# Design review of a minibinder against a Porphyromonas thioesterase

The starting design is a 65-residue minibinder that lays its β-strands against a thioesterase from Porphyromonas.

Target sequence: MAPKSYLYISPTLIVRDYECDIQGVVNHANYLHYMEHARHQFLRIIGDSFSSKHGEGFDMFVTHAELDYHRSLRSDDTFVIGVTIDRKGPLLVVDEDVIRESDGVVVCSGRVHVAGVQDGRLTRGEYFDILMDYCDKHLKPLPFPCPSH

Starting binder sequence: MKKRYRVTYEGKTYEADFVQILRLPDGTIYVSVFYTENGISKSFPVTFKDLTEEELSEVIKIEKL

Predicted structure:
């Protein structure tokens, strides 16, 4: 089975006890926090490498989120988040898979729509065009996890 | 079980499951090494600046197995 490919894989994260519900598994809402963390890491890494103009007066907001829960994470499980991006009109679409490292299973699949606001006004996604162009020219999606079998 | 990479960095050798390399416009090279130690999944990111492929191989050796 071919592994899914991502533009960015977060560093390893560990589930903490307080993130779990009374059943001992990660509360469904905390997956949004994990996904946001990885999304911000990716965008910061790329954004820091561009000119400073994209940081002044520019804000991003999630306007839509979809999550599919496939498996559970428990306290002390380790995981990573794989990030891919695409465009939808003026929006950036960010797909984020939460991948349990013990077995490489995608435990939760997320998709968010991100709007750009420049100096208090919605943009048509000009910054996202710059981001997509860089990624298309210079980054190759990498498979993760590699099949072990 | 098949290991994917052998990574040598700062005198230590890692049997890595996955290695991510991002070369960024400002010359930053972001490298993440994902490995398992004593049954526990771990990773470390490291950055370098303005290195050629040859120079990078002198500071971090990545061999596909």
């Amino acid at each position: 089975m071919a592994p899914k490919s991502y533009l960015y894989i977060s560093p390893t994260l560990i589930v903490r006890d307080y993130e779990c519900d009374i059943q001992g598994v990660v509360n469904h809402a905390n997956y949004l926090h994990y996904m946001e963390h990885a999304r911000h890491q990716f965008l910061r890494i790329i954004g820091d490498s561009f000119s400073s103009k994209h940081g002044e007066g520019f804000d991003m907001f999630v306007t839509h989120a979809e999550l599919d829960y496939h498996r559970s994470l428990r306290s002390d499980d380790t995981f990573v988040i794989g990030v891919t991006i695409d465009r939808k009109g003026p929006l950036l679409v960010v797909d984020e898979d939460v991948i349990r490292e013990s077995d490489g299973v995608v435990v939760c699949s997320g998709r968010v729509h991100v709007a750009g606001v420049q100096d208090g006004r919605l943009t048509r996604g000009e910054y996202f065009d710059i981001l997509m162009d860089y990624c298309d020219k210079h980054l190759k999606p990498l498979p993760f996890p590699c099949p072990s079998h | 079980m098949k290991k994917r990479y052998r990574v040598t960095y700062e005198g230590k050798t890692y049997e890595a499951d996955f290695v991510q390399i991002l070369r960024l416009p400002d010359g930053t090279i972001y490298v993440s090494v994902f490995y398992t130690e004593n049954g526990i999944s771990k990773s470390f990111p490291v950055t370098f600046k303005d290195l050629t492929e040859e120079e990078l191989s002198e500071v971090i050796k990545i061999e596909k197995l």

On binder strand 2, Phe18 rests against target Ile9, Leu142, Phe144 and Cys146, while Gln20 hydrogen-bonds to the backbone of target Ile9. Binder Leu24, Pro25 and Asp26, where that strand runs into a loop, gather around Ser49 on a target helix. Strand 3 sets Tyr30 against target Tyr8 and Ile45, and Phe34 against target Ile9, Ser10 and Val80. On strand 4, Ser43 hydrogen-bonds to target Thr12.

All structures and changes in binding described here are computed, and none has been checked by experiment.

Each mutant is built on the parent, meaning the best design at that point. Substitutions are always in the binder, and target residues are marked as such.

Mutant 1. The substitution p.Arg23Pro replaces a strand 2 arginine that only grazes target Tyr134 and Leu139. Carrying it, the binder is predicted to attach far more firmly, and this mutant becomes the parent. Pro23 rests on target Leu139, and both Pro23 and Leu24 make backbone hydrogen bonds to target Tyr134. Leu22 also gains contact with target Leu139, and Pro25 with target Phe50. Proline's restricted backbone probably holds this whole stretch in a shape that suits the surface.

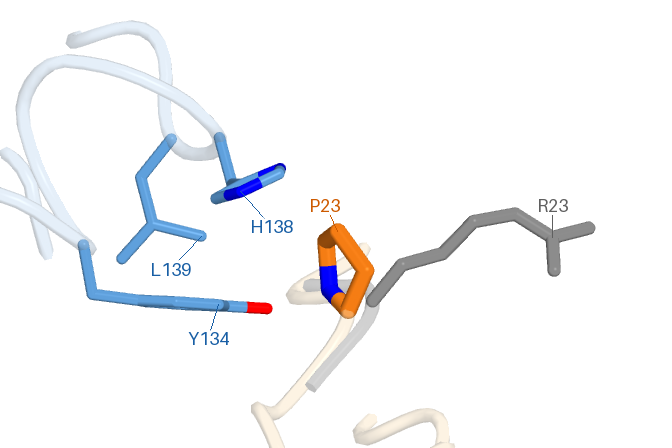
The p.Arg23Pro site, with the old side chain in gray, the new one in orange and target Tyr134, His138 and Leu139 in blue. Only one of the repeated predictions is pictured each time, with dashes for its possible hydrogen bonds; a bond that most other predictions lack is treated as absent in the text.

Mutant 2. In the loop after strand 2, p.Asp26Asn alters a residue that lies against target Ser49 and shares a backbone-to-backbone hydrogen bond with it. Relative to the parent, the modelled interaction is neither clearly stronger nor weaker, so Asp26 stays. Asn26 still touches target Ser49, though without the hydrogen bond. The negative charge seems to matter little here.

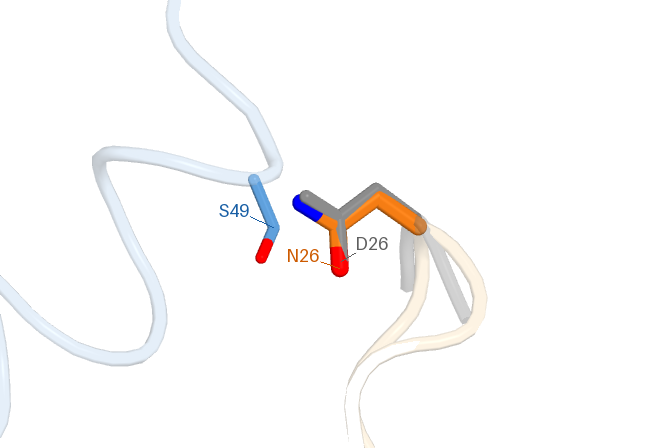
The p.Asp26Asn site beside target Ser49.

Mutant 3. On strand 4, p.Ser43Tyr replaces the serine that hydrogen-bonds to target Thr12, including its backbone. Predicted binding trails that of the parent by a wide margin, and Ser43 is kept. The mutant cannot be placed reliably on the target, so its contacts are unknown. A plausible reading is that a small hydroxyl fits this close approach, whereas tyrosine carries its hydroxyl too far out.

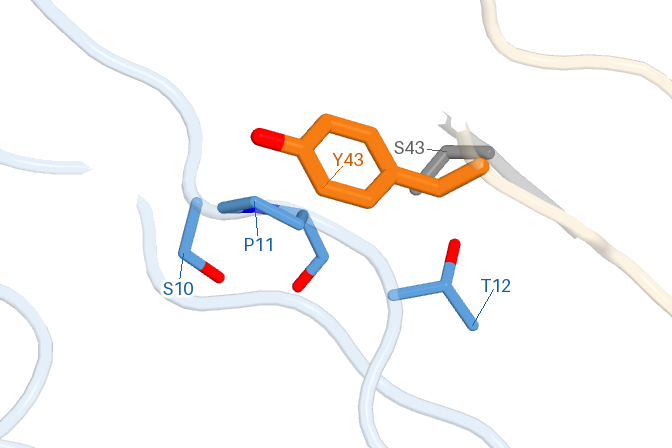
The p.Ser43Tyr mutant laid onto the parent's pose, with target Ser10, Pro11 and Thr12.

Mutant 4. The substitution p.Asp17Tyr changes a strand 2 aspartate that has only slight contact with target Cys146. With it, the binder is expected to attach more firmly, and Tyr17 joins Pro23 in the parent. The tyrosine hydrogen-bonds to target Glu101 and lies against target Phe144 and Pro147. Lys2, Phe18 and Phe34 gain contacts with target His149, Pro145 and Phe144, respectively, while Arg4 eases off target Cys146. The ring probably suits the target's proline-rich tail, and its hydroxyl can donate a hydrogen bond to a glutamate that aspartate would tend to repel.

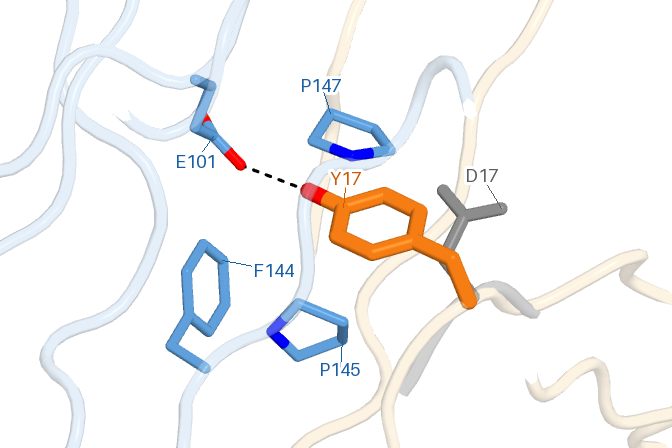
The p.Asp17Tyr site with target Glu101, Phe144, Pro145 and Pro147.

Mutant 5. The loop substitution p.Pro25Glu replaces a proline seated against target Ser49, Phe50 and Tyr134. It makes the computed interaction weaker than the parent's and is set aside. Glu25 touches target Tyr134 and His138 and makes a backbone hydrogen bond to the former. However, Leu24 loses its own bond to that tyrosine, and Pro23 comes off target Leu139. A flexible, charged residue likely supports the loop less well than proline does against this partly aromatic patch.

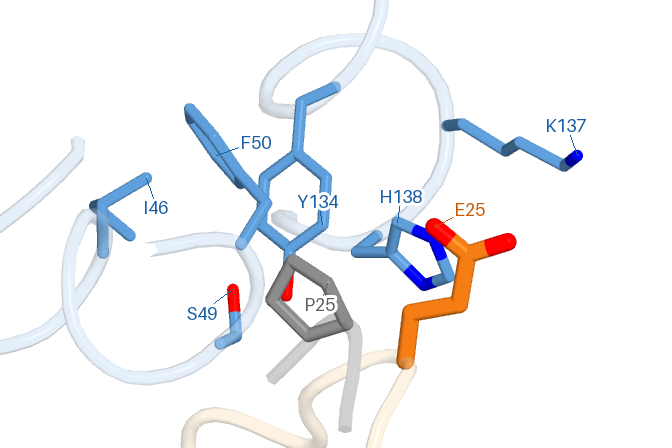
The p.Pro25Glu site with target Ser49, Phe50, Tyr134 and His138.

Mutant 6. On strand 4, p.Ser41Pro changes a serine that leans on target Glu101. Modelled binding resembles that of the parent, which stays as it is. Pro41 keeps the same contact, suggesting that the serine hydroxyl contributes little.

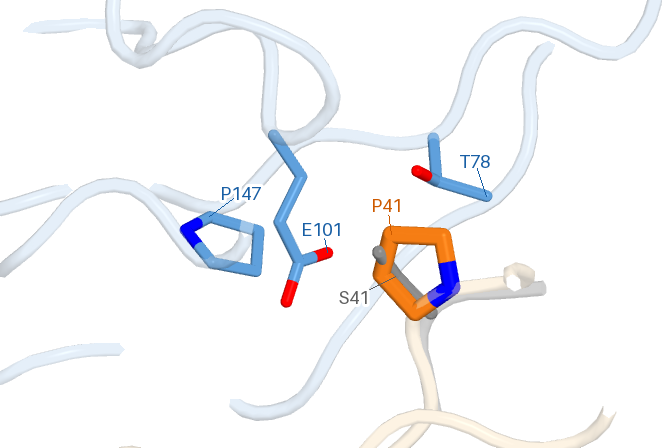
The p.Ser41Pro site with target Thr78, Glu101 and Pro147.

Mutant 7. The substitution p.Leu22Trp enlarges a strand 2 residue that lightly brushes target Leu7, Tyr8 and Leu139. Carrying it, the binder is predicted to attach less firmly, so Leu22 remains. Trp22 reaches target Tyr8, Phe42, Ile45 and Leu139, and some contacts appear elsewhere. Yet Gln20 trades its packing against target Tyr8 and Ile9 for target Leu142, and Lys2 loses its packing on target His149. The bulky indole may win its contacts by shifting its neighbours out of better positions.

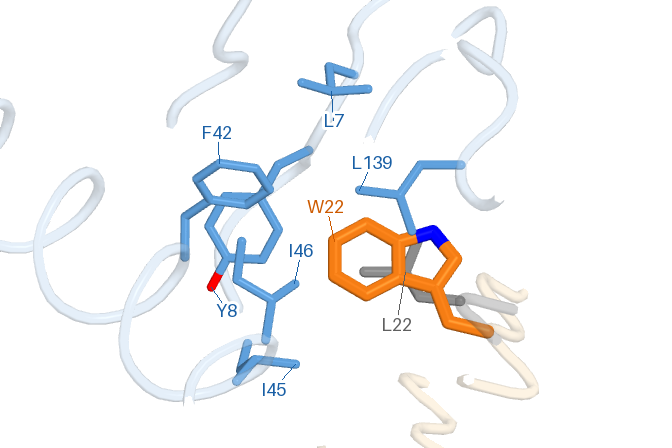
The p.Leu22Trp site with target Tyr8, Phe42, Ile45 and Leu139.

Mutant 8. Also on strand 2, p.Gln20Asp replaces the glutamine that lies over target Tyr8 and Ile9 and hydrogen-bonds to the latter's backbone. Relative to the parent, the predicted interaction is far weaker, and Gln20 stays. No dependable bound arrangement emerges. Aspartate is shorter and lacks the amide's hydrogen-bond donor, so it probably cannot engage the target backbone as glutamine does.

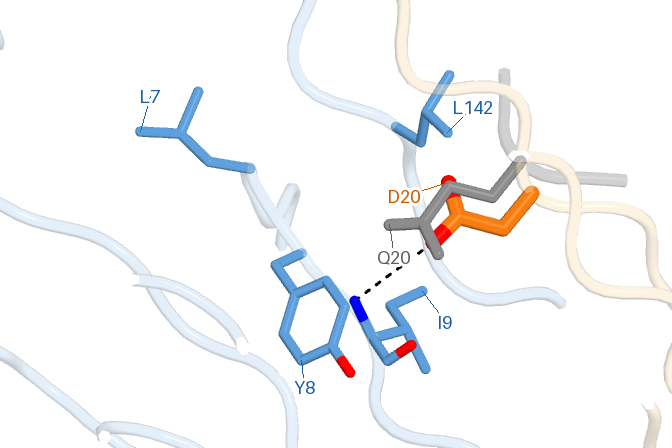
The p.Gln20Asp site with target Leu7, Tyr8, Ile9 and Leu142.

Mutant 9. With p.Leu22Lys, a positive charge replaces the leucine that skims target Leu7, Tyr8 and Leu139. Computed binding falls far behind that of the parent, and the substitution is dropped. Lys22 touches target Leu139 and hydrogen-bonds to the backbones of target Leu7 and Lys140, but Gln20 loses contact with target Tyr8, and Pro45 with target Pro11. The new bonds may not repay the cost of drawing a charge out of water into largely nonpolar surroundings.

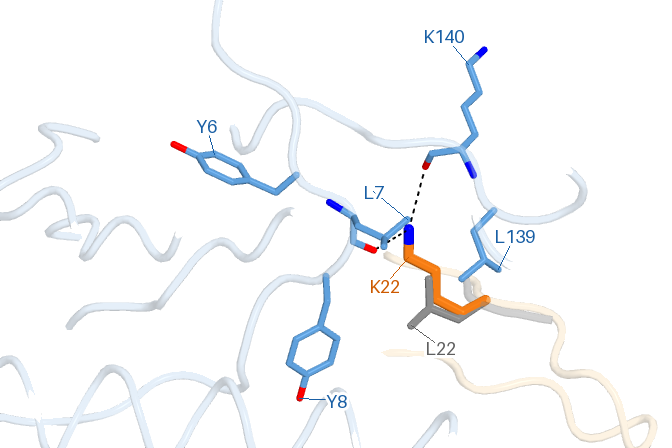
The p.Leu22Lys site with target Leu7, Tyr8, Leu139 and Lys140.

Mutant 10. This mutant pairs p.Arg4Glu with p.Ser43Glu. Arg4, on strand 1, just reaches target Cys146 and His149, while Ser43 hydrogen-bonds to target Thr12. Carrying both substitutions, the binder is expected to attach far less firmly, and neither is kept. Glu4 finds no lasting partner, Glu43 touches target Pro11 without the serine's hydrogen bonds, and Tyr30 loses its hold on target Tyr8 and Ile45. Losing the serine is a likely cause, although the charge reversal at position 4 could contribute.

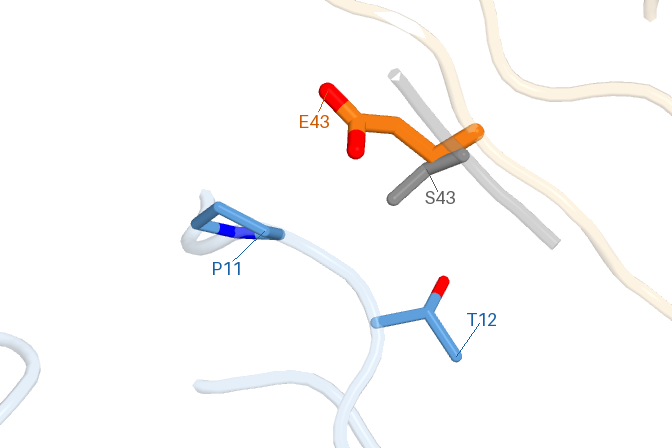
The p.Ser43Glu site with target Pro11 and Thr12.

Mutant 11. The substitution p.Gln20Lys puts an amine in place of the amide that bonds to the backbone of target Ile9, beside target Tyr8. It makes the modelled interaction far weaker, leaving the parent unchanged. The mutant has no trustworthy placement from which to read contacts. Lysine has ample reach, so the difficulty may lie in its charge or in the loss of the amide's ability both to donate and to accept hydrogen bonds.

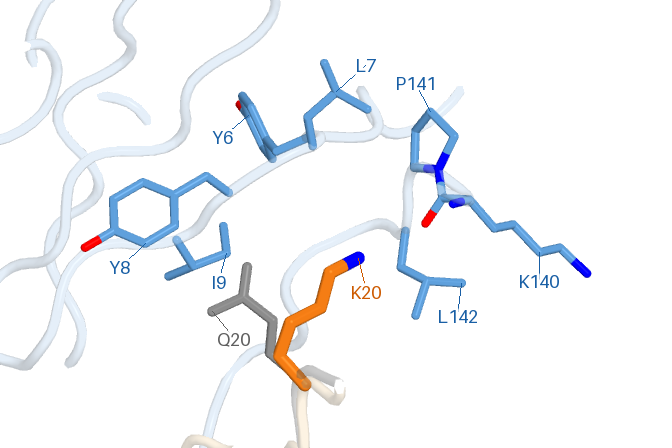
The p.Gln20Lys mutant laid onto the parent's pose, with target Leu7, Tyr8, Ile9 and Leu142.

Mutant 12. Near the binder's N-terminus, p.Lys2Thr shortens a residue that lies against target His149 and hydrogen-bonds to its backbone. Predicted binding is about level with that of the parent, which retains Lys2. Thr2 makes only glancing contact with the histidine. Chain ends are often mobile, which may explain why this contact counts for little.

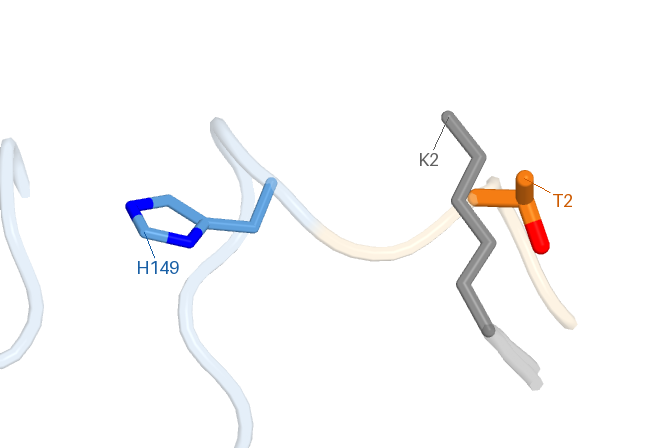
The p.Lys2Thr site beside target His149, with the parent laid onto the mutant's pose.

Mutant 13. Here p.Arg4Gln accompanies p.Gln20Met. Arg4 grazes target Cys146 and His149, and Gln20 covers target Tyr8 and Ile9 while bonding to the latter's backbone. With this pair, the binder is predicted to attach less firmly, so the parent stands. Gln4 brushes target Pro145, and Lys2 no longer rests on target His149. Met20 preserves the glutamine's packing but lacks its hydrogen bond. That missing bond is a reasonable suspect, though this mutant does not separate the two substitutions.

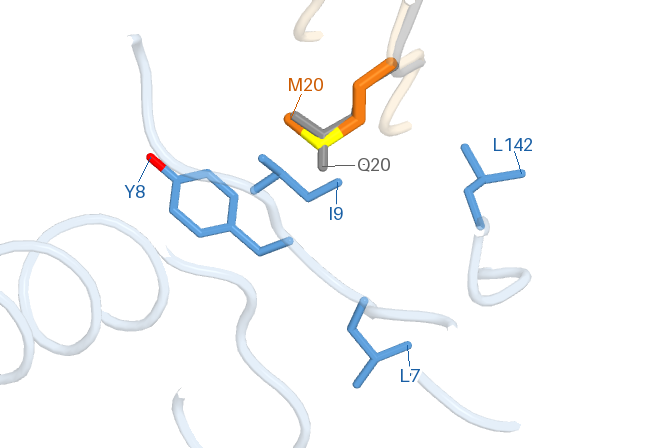
The p.Gln20Met site with target Leu7, Tyr8, Ile9 and Leu142.

Mutant 14. The pair p.Pro25Ile and p.Ser43Glu changes both the proline against target Ser49, Phe50 and Tyr134 and the serine bonded to target Thr12. Relative to the parent, the computed interaction is far weaker, and both are discarded. No reliable complex is obtained. Each position has already featured in poorer mutants, so a looser loop, lost hydrogen bonds or both could be responsible.

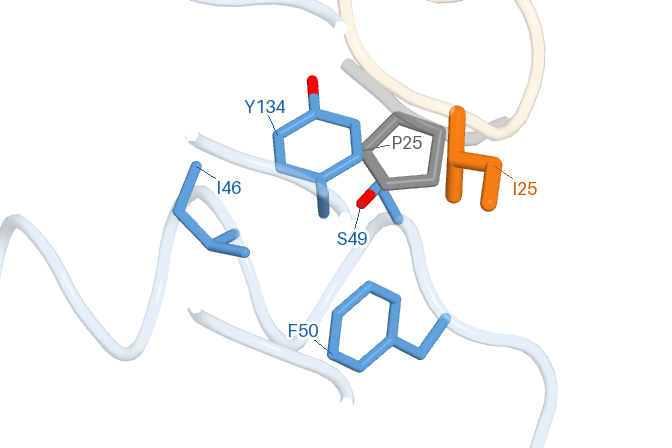
The p.Pro25Ile site with target Ile46, Ser49, Phe50 and Tyr134.

Mutant 15. The substitution p.Ser41Asn places an amide where serine meets target Glu101. Expected binding resembles that of the parent, so Ser41 stays. Asn41 keeps that contact and adds target Pro147, while Phe34 picks up target Pro11. These additions bring no evident benefit, and the position appears tolerant of modestly sized residues.

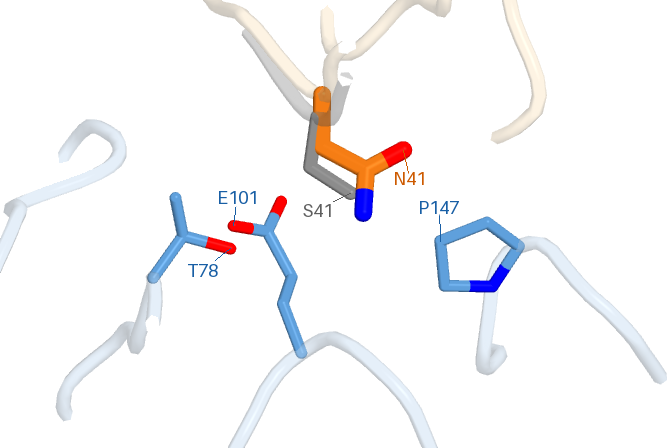
The p.Ser41Asn site with target Thr78, Glu101 and Pro147.

Mutant 16. This mutant combines p.Arg4Gln with p.Phe18Leu. Arg4 has marginal contact with target Cys146 and His149, while Phe18 sits against target Ile9, Leu142, Phe144 and Pro145. Carrying both, the binder is predicted to attach more firmly, and the mutant becomes the parent. Gln4 only skims target Pro145, and Leu18 keeps all the ring's partners except target Ile9. Met1 settles onto target Phe144 and Pro145, and Gln20 gains a hydrogen bond to the backbone of target Leu7, although Lys2, Gln20 and Phe34 each give up some packing. The smaller leucine may let strand 2 seat better, but neither substitution can be credited alone.

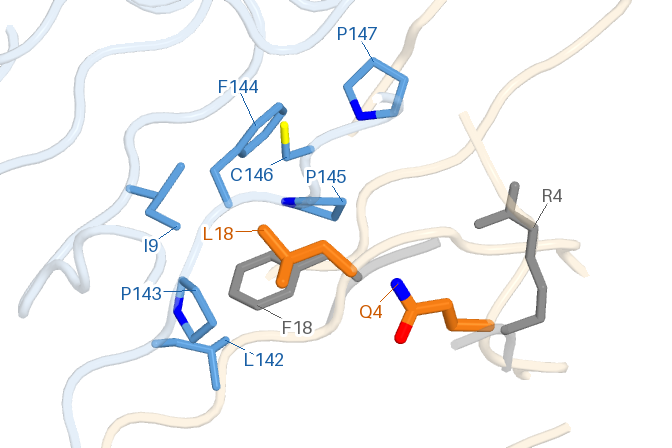
The p.Phe18Leu and p.Arg4Gln sites with target Ile9, Leu142, Phe144, Pro145 and Cys146.

Mutant 17. Made alone in the new parent, p.Gln20Met replaces a glutamine that now bonds to the backbones of target Leu7 and Ile9 and touches target Tyr8 and Leu142. It makes the predicted interaction far weaker, and Gln20 is retained. The mutant's position on the target is uncertain. Since methionine is similar in size, the result points to the amide's hydrogen bonds as the important feature.

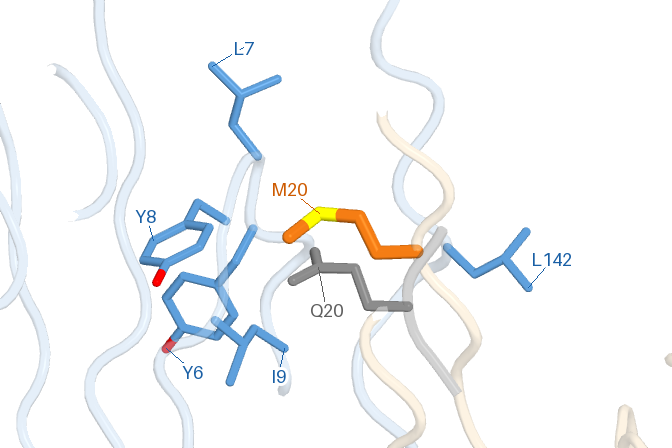
The p.Gln20Met site with target Tyr6, Leu7, Tyr8, Ile9 and Leu142.

Mutant 18. The substitutions p.Leu18Phe and p.Leu22Ala alter two strand 2 leucines, the first lying on target Leu142, Phe144 and Pro145 and the second on target Leu139. Modelled binding falls far short of the parent's, and neither is adopted. There is no convincing bound structure to explain the result. Earlier parents accommodate Phe18, which casts suspicion on alanine's smaller nonpolar surface at position 22, but that change is not tested alone.

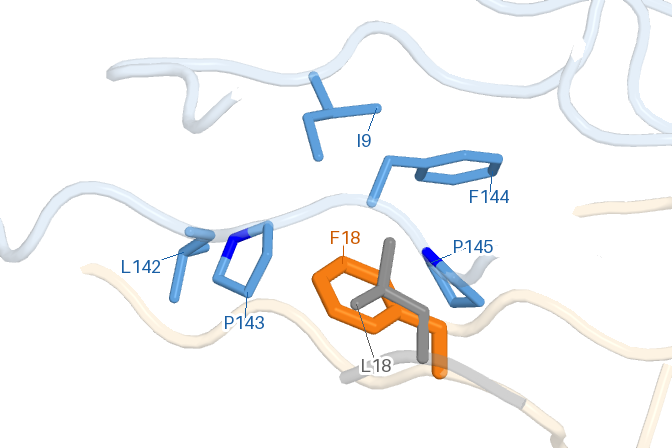
The p.Leu18Phe site with target Ile9, Leu142, Phe144 and Pro145.

The best design of the series is mutant 16, which differs from the start by p.Arg4Gln, p.Asp17Tyr, p.Phe18Leu and p.Arg23Pro. It is predicted to bind far better than the starting design, and its interface is modelled with confidence.

Final binder sequence: MKKQYRVTYEGKTYEAYLVQILPLPDGTIYVSVFYTENGISKSFPVTFKDLTEEELSEVIKIEKL

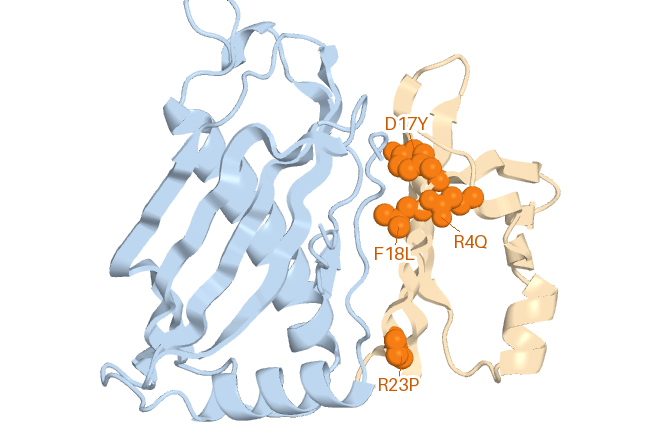
The whole final complex, with the target in pale blue, the binder in pale orange and the side chains that differ from the start as orange spheres.

The predictions favor a binder with two precise polar anchors: glutamine at position 20 for the backbone of target Leu7 and Ile9, and serine at 43 for target Thr12. They favor prolines at 23 and 25 to fit the surface around target Ser49, Phe50, Tyr134 and Leu139, and a medium-sized nonpolar residue such as leucine at 22. Toward the target's tail, they prefer tyrosine at 17, spanning target Glu101 and Phe144, and leucine at 18 together with glutamine at 4. Binder Tyr30 and Phe34 supply aromatic packing, though no alternatives are tested, while positions 2, 26 and 41 tolerate the substitutions tried. The changes to avoid are removing the amide at 20, putting a large or acidic residue at 43, giving up proline at 25, and making position 22 bulky, positively charged or, less certainly, very small.